# Fitting a helical minibinder to a DUF2004 domain

A binder has to displace water from a surface where oily side chains, charged groups and exposed backbone lie side by side, and give each something suitable in return. Here that surface belongs to a DUF2004 domain-containing protein from an Anaerolineae bacterium, and the binder is a 63-residue minibinder.

Target sequence: MMVSTNGLDNSIEELAEDVLQMELTEEAFEELAASEGAMIVELAYWSASLADELEETTPTPEERQVIDLDMYLDDNTLLELYGVSLFRAESADPITGLEALEAALVDLAGSGGALYEVAETDEGDLALVFAVEEELRLILVVGAWSVSDWDELPEE

Starting binder: SIEEKMKELFSKVVEIIINSEDPREEVIELLKENIEILSESKNKYKFLDKVEFLLRKMERIRR

In silico complex, binder last:
């Protein structure tokens, strides 16, 4: 058990304040757009969320529409994405169900999916558009994100 | 204000993450105790994303 350490406390708060982005500013947009064209090398995703634990009606796996996602790009960018909804390019409805969400992500990564466009929704959320050979495939709508560099891929 | 209450809640979350052996369960309990404040906030889900970010980063640091 760690006893309170002011240095560690400050580092944790600073990490959340300095690196986690929730607003699509010009600076954030330029940072993300620098990765346009980069291909997905690896994905790591999780389905458990605090929102699920707090809601009176917890969605079943078949009702789940929101996940968190780490995306490793071939330009050595790591995108940590939180509160992610997935849309197929021709659909206005989010992909629903854990199995369908996972299948869509695996298919995108396995097909050589690349970040095609960084955009903003009407509600002001980050939208990441992915394509395979310039054919649009998935749109990720993201609640919060962090951009960093990766030097190792996650272990299976 | 709601904003001040949310800032105080976040500070309590950070304290749990630093001091607890099992921070995720304790954070969930804290958030449930403050569900009314969360429900009144227009930034509820962004707040929860920030908390998830911290929990995950601390797990990486400690491992």
């Amino acid at each position: 058990m760690m006893v309170s350490t002011n240095g560690l406390d400050n580092s944790i708060e600073e990490l959340a304040e300095d690196v986690l982005q929730m607003e699509l500013t010009e600076e954030a947009f330029e940072e993300l757009a620098a990765s346009e064209g980069a291909m997905i090398v690896e994905l790591a995703y999780w389905s458990a969320s605090l929102a699920d634990e707090l809601e009176e009606t917890t969605p079943t796996p078949e009702e789940r529409q929101v996940i968190d996602l780490d995306m490793y790009l071939d330009d050595n960018t790591l995108l940590e994405l939180y509160g992610v909804s997935l849309f197929r390019a021709e659909s206005a409805d989010p992909i629903t169900g854990l199995e369908a969400l996972e299948a869509a992500l695996v298919d995108l990564a396995g097909s050589g999916g690349a970040l095609y466009e960084v955009a903003e929704t009407d509600e002001g959320d980050l939208a990441l558009v992915f394509a395979v050979e310039e054919e649009l495939r998935l749109i990720l709508v993201v609640g919060a994100w962090s951009v960093s560099d990766w030097d190792e891929l996650p272990e299976e | 204000s709601i904003e001040e209450k949310m800032k105080e809640l976040f500070s309590k979350v950070v304290e749990i993450i630093i001091n607890s052996e099992d921070p995720r369960e304790e954070v969930i309990e804290l958030l449930k105790e403050n569900i009314e404040i969360l429900s009144e906030s227009k930034n509820k889900y962004k707040f929860l994303d920030k908390v998830e970010f911290l929990l995950r980063k601390m797990e990486r640091i400690r491992r």

All structures and effects described here are computed predictions, not measurements. Each trial applies one or two swaps to the parent, the best design up to that point, and is compared with it. Swaps always refer to binder residues, and target residues are labelled as such.

## The middle of helix 3 and the face of helix 2

Trial 1 is K32Y/F53N. K32, in helix 2, rests on target L54, while F53, in helix 3, lies among target L15, V19, L20, Y82 and S146. With these swaps, the binder is predicted to hold the target more loosely, and they are dropped. No reliable bound structure emerges. A small polar amide is probably a poor cover for this largely nonpolar patch, although K32Y may share the blame.

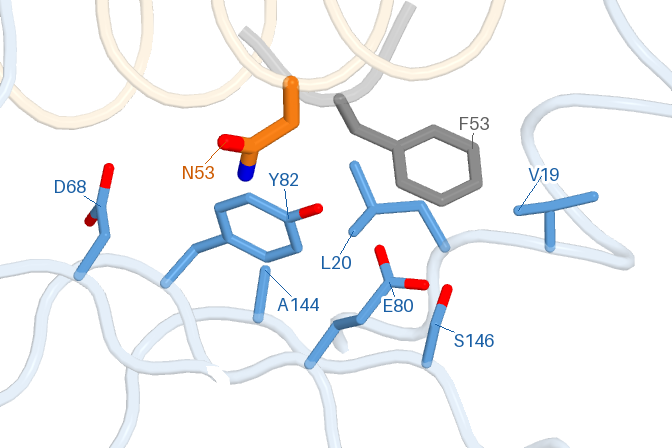
F53N near target V19, L20, Y82 and S146, with the old side chain gray, the new one orange and target residues blue. Throughout, dashed lines are the polar contacts of just the one model drawn; the description keeps to bonds found in a majority of the models.

Trial 2 is L54I, at a helix 3 leucine that touches target A16. The variant is expected to stick about as well as the parent, so leucine stays. Isoleucine keeps the same contact, which suggests that either shape of aliphatic side chain serves here.

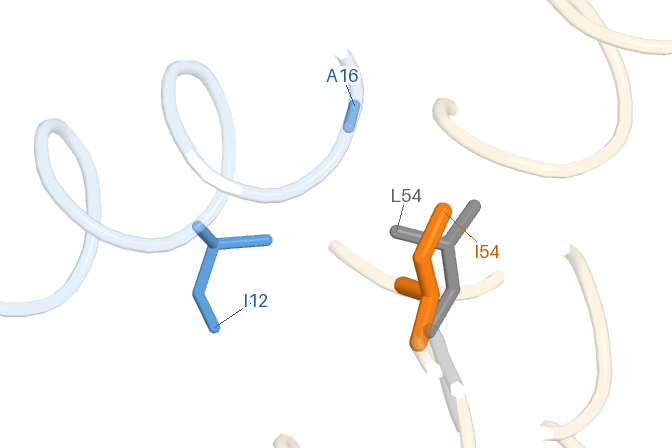
L54I beside target I12 and A16.

Trial 3 is E52R. This helix 3 glutamate lies against target L50 and hydrogen-bonds to its backbone, but also sits near the like charge of target D68. The predicted consequence for complex formation is a gain, and the variant becomes the parent. R52 forms a salt bridge with target D68, touches target A48 and L50, and hydrogen-bonds to the backbone of target A48. Turning repulsion into attraction is the likely cause, though contacts also shift elsewhere, including a new salt bridge from binder K32 to target E53.

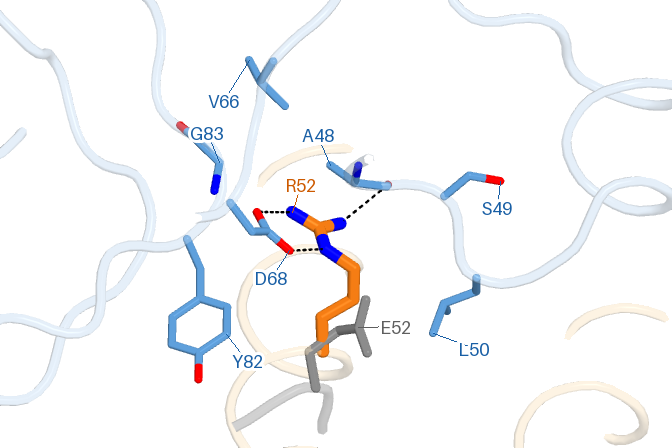
E52R with target A48, L50, D68 and Y82.

Trial 4 is I28M/Y45L. I28, in helix 2, meets target L50 and A51, and Y45, in helix 3, leans on target T60 and R64. The variant performs worse than the parent in the prediction and is set aside. Its placement on the target is uncertain. Both new residues are hydrophobic, so shape or the loss of tyrosine's ring and hydroxyl may matter, but the two swaps cannot be separated.

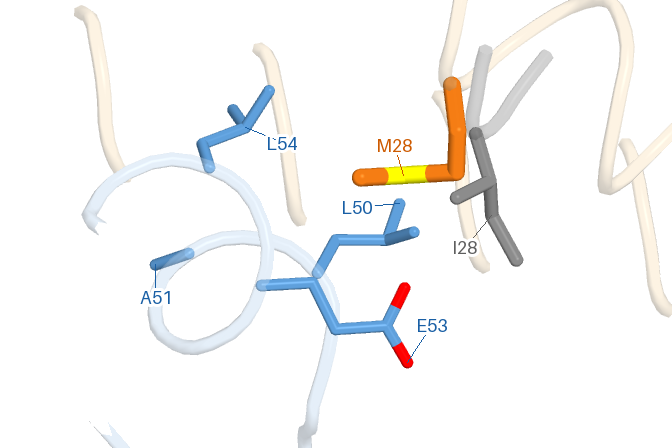
I28M facing target L50, A51, E53 and L54.

## Along the target's strands and adjoining loops

Trial 5 is D49R/R60D, which reverses two charges in helix 3. D49 touches target G143, and R60 forms salt bridges with target D70 and E80. Modelled binding becomes far looser, and the parent is kept. The variant has no dependable docking position. An aspartate at 60 would face the acids that arginine paired with, a plausible penalty, and the long arginine at 49 may add another.

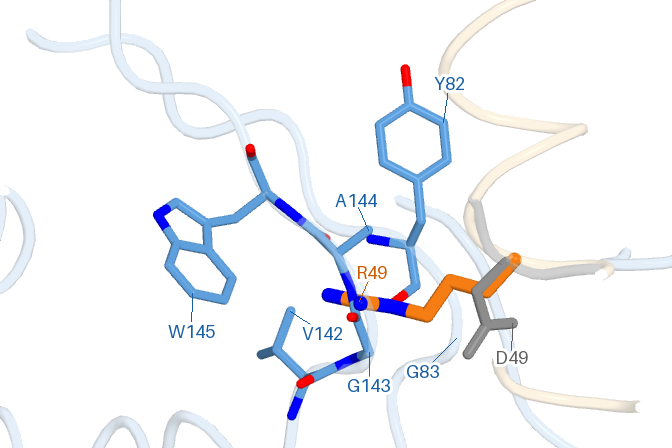
D49R, with the variant laid onto the parent's pose, near target Y82, G83, G143 and A144.

Trial 6 is D49A alone, trimming the side chain that touches target G143. This binder is predicted to stick about as well as the parent, and the swap is not adopted. A49 lies against target Y82 and G143. The carboxylate therefore seems dispensable in this parent, with a small side chain enough to occupy the spot.

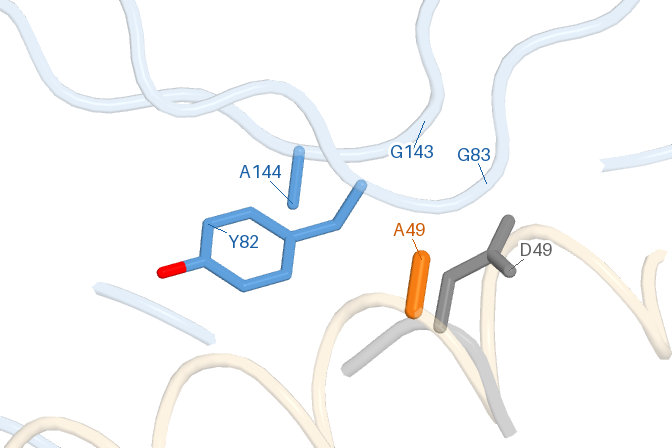
D49A next to target Y82, G83 and G143.

Trial 7 is R24D/I35K, both in helix 2. R24 only grazes target L50, while I35 rests on target T57 and T58. The computed effect on complex formation is a loss, so neither swap is kept. D24 finds no lasting partner, and K35 trades the threonine contacts for a hydrogen bond to the backbone of target L54. Binder K44 also loses its hydrogen bonds to target T58, while gaining a salt bridge to target E55. The new polar contacts may not repay the lost packing, though R24D could contribute too.

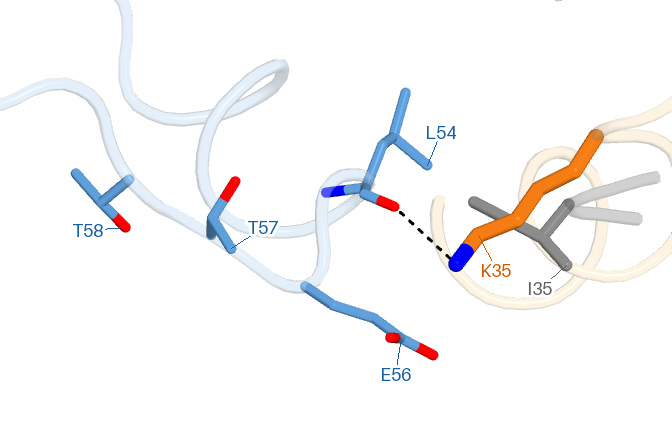
I35K beside target L54, T57 and T58.

Trial 8 is Y45N/R56P. Y45 contacts target T60 and R64, and R56, further along helix 3, lies against target W46 and Y82 and pairs with target D70. The variant is predicted to perform far worse than the parent and is discarded. No trustworthy complex is obtained. Proline removes the salt bridge and lacks the backbone NH that a helix needs, while asparagine offers less surface than tyrosine, so either could be responsible.

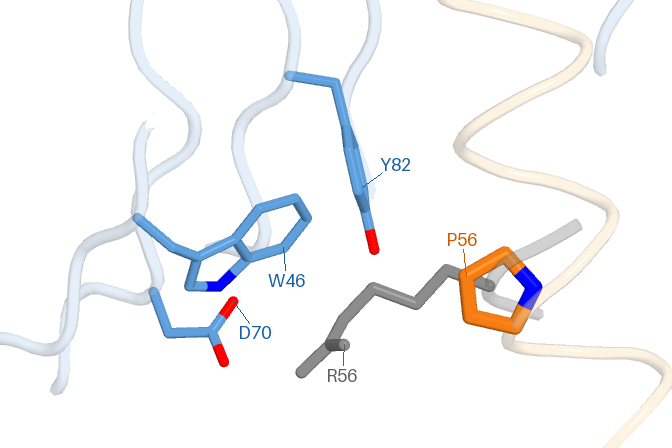
R56P with target W46, D70 and Y82.

Trial 9 is I18V/R56E. I18, in helix 1, touches target E13, and R56 has its contacts with target W46, D70 and Y82. With this pair, the expected grip on the target is much weaker, and the parent stands. The binding arrangement is unresolved. Glutamate suits a helix but would put a negative charge beside target D70, a likelier culprit than the shortening at 18, though neither is tested alone.

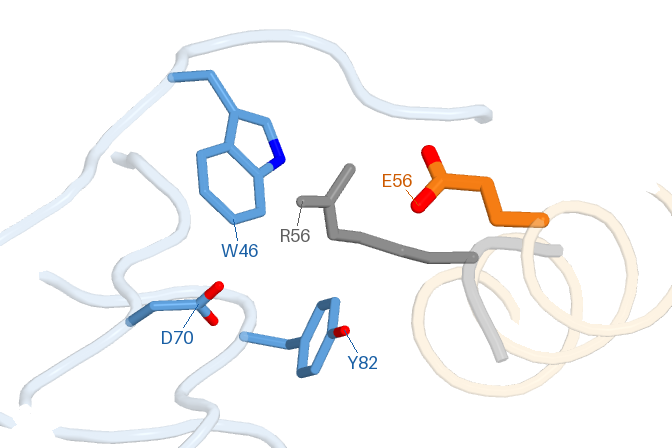
R56E facing target W46, D70 and Y82.

Trial 10 is D49P/K50Y, at neighboring positions in helix 3. D49 touches target G143, while K50 lies along target V19 and hydrogen-bonds to the backbone of target L20. The binder bearing them is predicted to stick far worse than the parent, and both are rejected. It cannot be placed with confidence. Since alanine is tolerated at 49, any harm from proline probably comes from distorting the helix, and tyrosine may be unable to reproduce lysine's backbone bond.

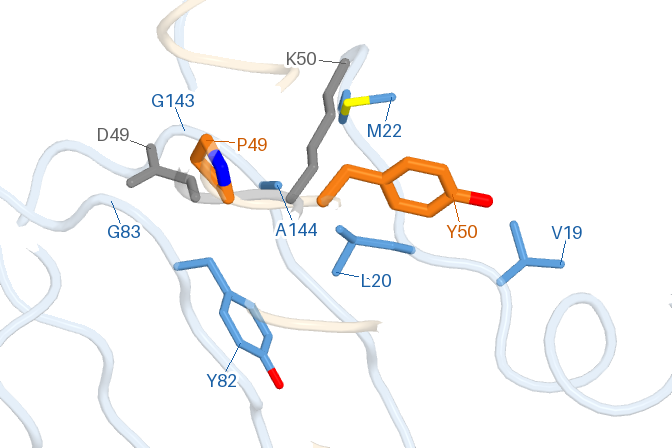
D49P and K50Y among target V19, L20, M22, Y82 and G143.

Trial 11 is D49P/R56D, changing the contact with target G143 and the arginine that sits by target W46, D70 and Y82. The predicted result is a large loss in complex formation, and the parent is unchanged. Again no clear binding mode appears. The variant combines two suspected liabilities, a proline in the helix and an acid facing target D70, and does not tell them apart.

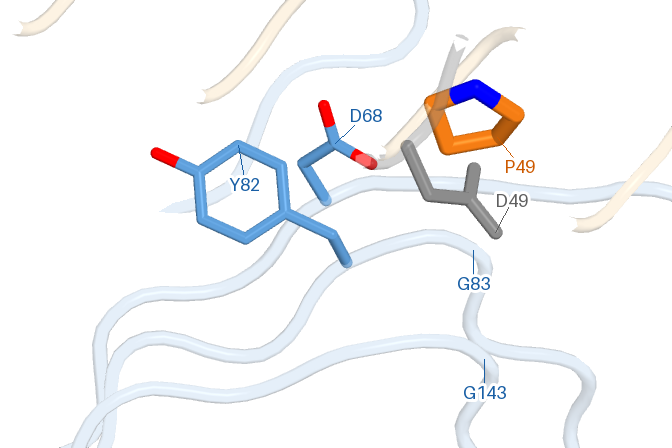
D49P near target D68, Y82, G83 and G143.

## Around target V19, M22 and Y82

Trial 12 is V51T/F53V. V51, in helix 3, has only a glancing contact with target L50, whereas F53 spreads over target L15, V19, Y82, A144, W145 and S146. The variant outperforms the parent in the prediction and replaces it. T51 remains marginal, and V53 keeps only target Y82. Binder D49 gains a salt bridge with target R64, although binder R52 now sits near that same positive charge and binder R60 loses target D70. The contacts do not readily explain the gain. Removing the rigid ring may let the helix settle differently, but V51T could also play a part.

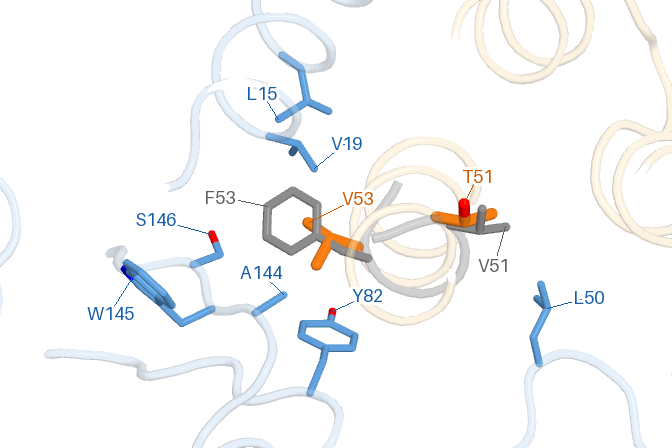
V51T and F53V with target L15, V19, L50, Y82 and W145.

Trial 13 is I18V/K50F. In this parent, I18 touches target I12 and K50 lies on target V19. With these swaps, the binder is expected to bind far more loosely, and they are not retained. The modelled complex is too uncertain to interpret. As in trial 10, a ring at 50 accompanies a large loss, hinting that the position needs a flexible hydrogen-bond donor. However, I18V also appears in trial 9 and cannot be cleared.

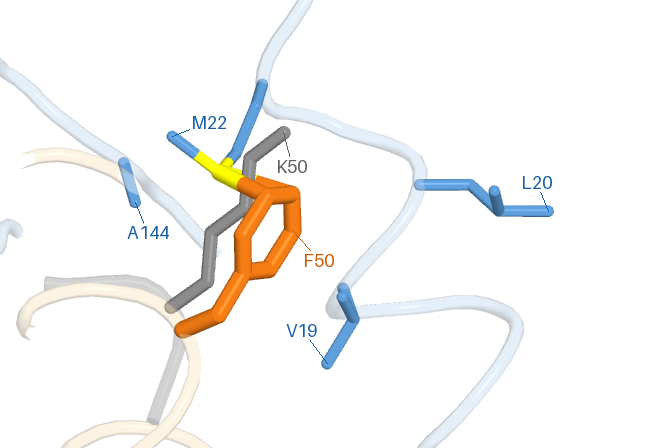
K50F beside target V19, L20, M22 and A144.

Trial 14 is V53M, lengthening a side chain that contacts only target Y82. The variant is predicted to stick better than the parent and takes its place. M53 keeps target Y82 and reaches target A144 and W145. Nearby, binder K50 gains contact with target M22 and a hydrogen bond to the backbone of target Q21, while binder R52 loses its backbone bond to target A48. Methionine probably fills space that valine leaves empty, with more freedom to adapt than phenylalanine and without asparagine's polarity.

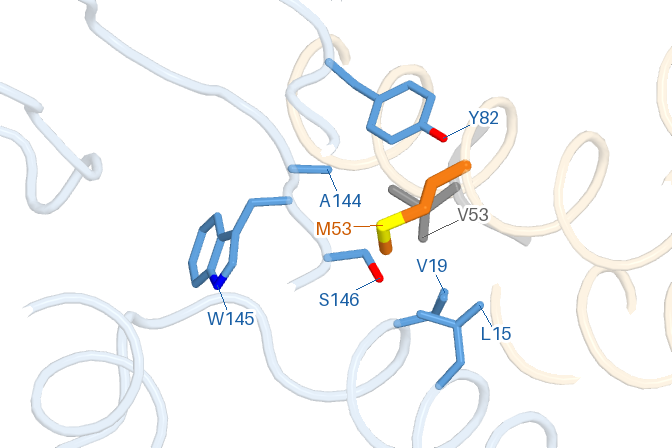
V53M among target V19, Y82, A144, W145 and S146.

## Near target R64 and the L20 to M22 backbone

Trial 15 is Y45E/D49R. Y45 hydrogen-bonds to target T60 and rests on target R64, while D49 pairs with target R64 and touches target Y82 and G143. The computed consequence for complex formation is a large loss, and the parent is retained. No convincing docked structure results. Arginine at 49 would replace a salt bridge with repulsion and may crowd a spot that alanine can occupy. Glutamate at 45 might pair with target R64, but it gives up the ring.

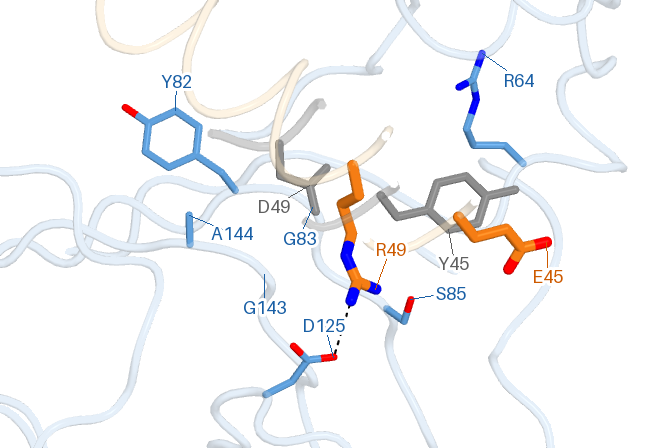
Y45E and D49R around target R64, Y82, D125 and G143.

Trial 16 is E25K/K50R. E25, in helix 2, has no persistent target contact, while K50 touches target V19 and M22 and hydrogen-bonds to the backbone of target Q21. The variant is predicted to perform better than the parent and is carried forward. K25 still has no regular partner. R50 lies across target V19, L20 and M22 and hydrogen-bonds to the backbones of the latter two, and binder I18 gains target D9 and E13. Arginine's branched set of donors plausibly suits this exposed backbone, though E25K could also help by making the binder less negative toward an acidic target.

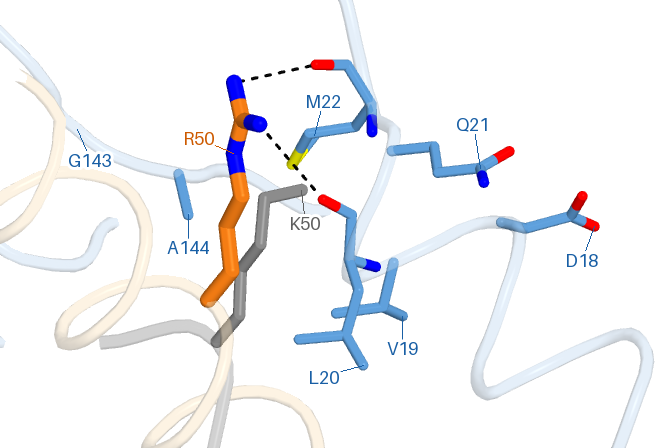
K50R along target V19, L20, Q21 and M22.

Trial 17 is Y45L/R50K. Y45 rests on target R64, and R50 has the contacts with target V19, L20 and M22 just described. Predicted binding is looser, so the parent stays. L45 still touches target R64. K50 keeps the backbone hydrogen bonds, but its side-chain packing shrinks to target V19, and contacts from binder F10, I18 and I28 are lost. Arginine's advantage may thus lie in its broader surface more than in its hydrogen bonds, although Y45L could account for some or all of the decline.

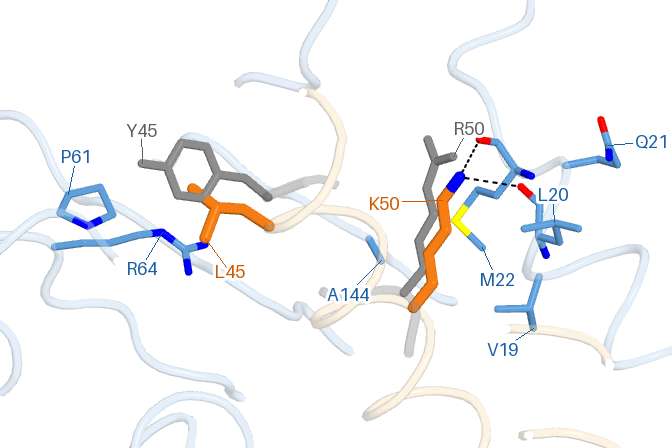
Y45L and R50K with target V19, L20, M22 and R64.

## The resulting design and what this target wants

The best design comes from trial 16 and carries E25K/K50R/V51T/E52R/F53M relative to the start. It is predicted to bind far better than the starting binder, with a confidently modelled interface.

Final binder: SIEEKMKELFSKVVEIIINSEDPRKEVIELLKENIEILSESKNKYKFLDRTRMLLRKMERIRR

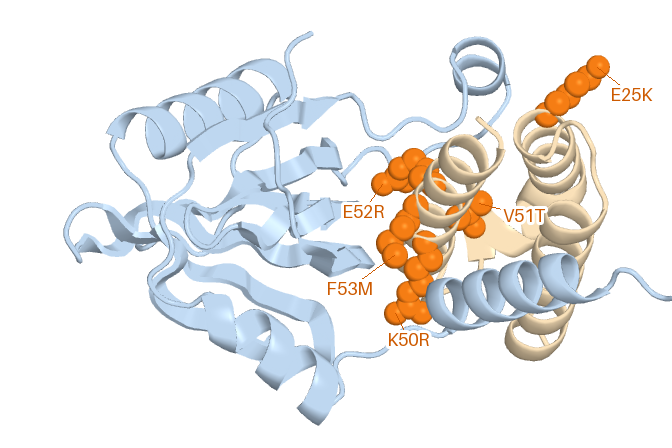
The whole final complex, with the target pale blue, the binder pale orange and the side chains that differ from the start as orange spheres.

The predictions favor an interface carried by helix 3, with positive charges facing the target's acidic strands. Binder R52 pairs with target D68, R56 with target D70 and E80, and R60 with target E80. Beside them, position 53 does best with a flexible nonpolar side chain, methionine, between target V19, M22, Y82 and W145. These preferences are firmest at 52 and 53, where single swaps isolate the gains.

At binder position 50, the predictions favor arginine lying along target V19 to M22. Position 49 suits a short side chain, with aspartate able to pair with target R64, and position 54 accepts leucine or isoleucine. Y45 and the hydrophobic I18, I28 and I35 are worth keeping, although each is changed only alongside another swap.

The predictions disfavor acids at 52, 56 and 60, prolines within helix 3, arginine at 49, aromatic rings at 50 and asparagine at 53. Apart from the acid at 52, these warnings rest on paired swaps, so the share belonging to each remains an inference.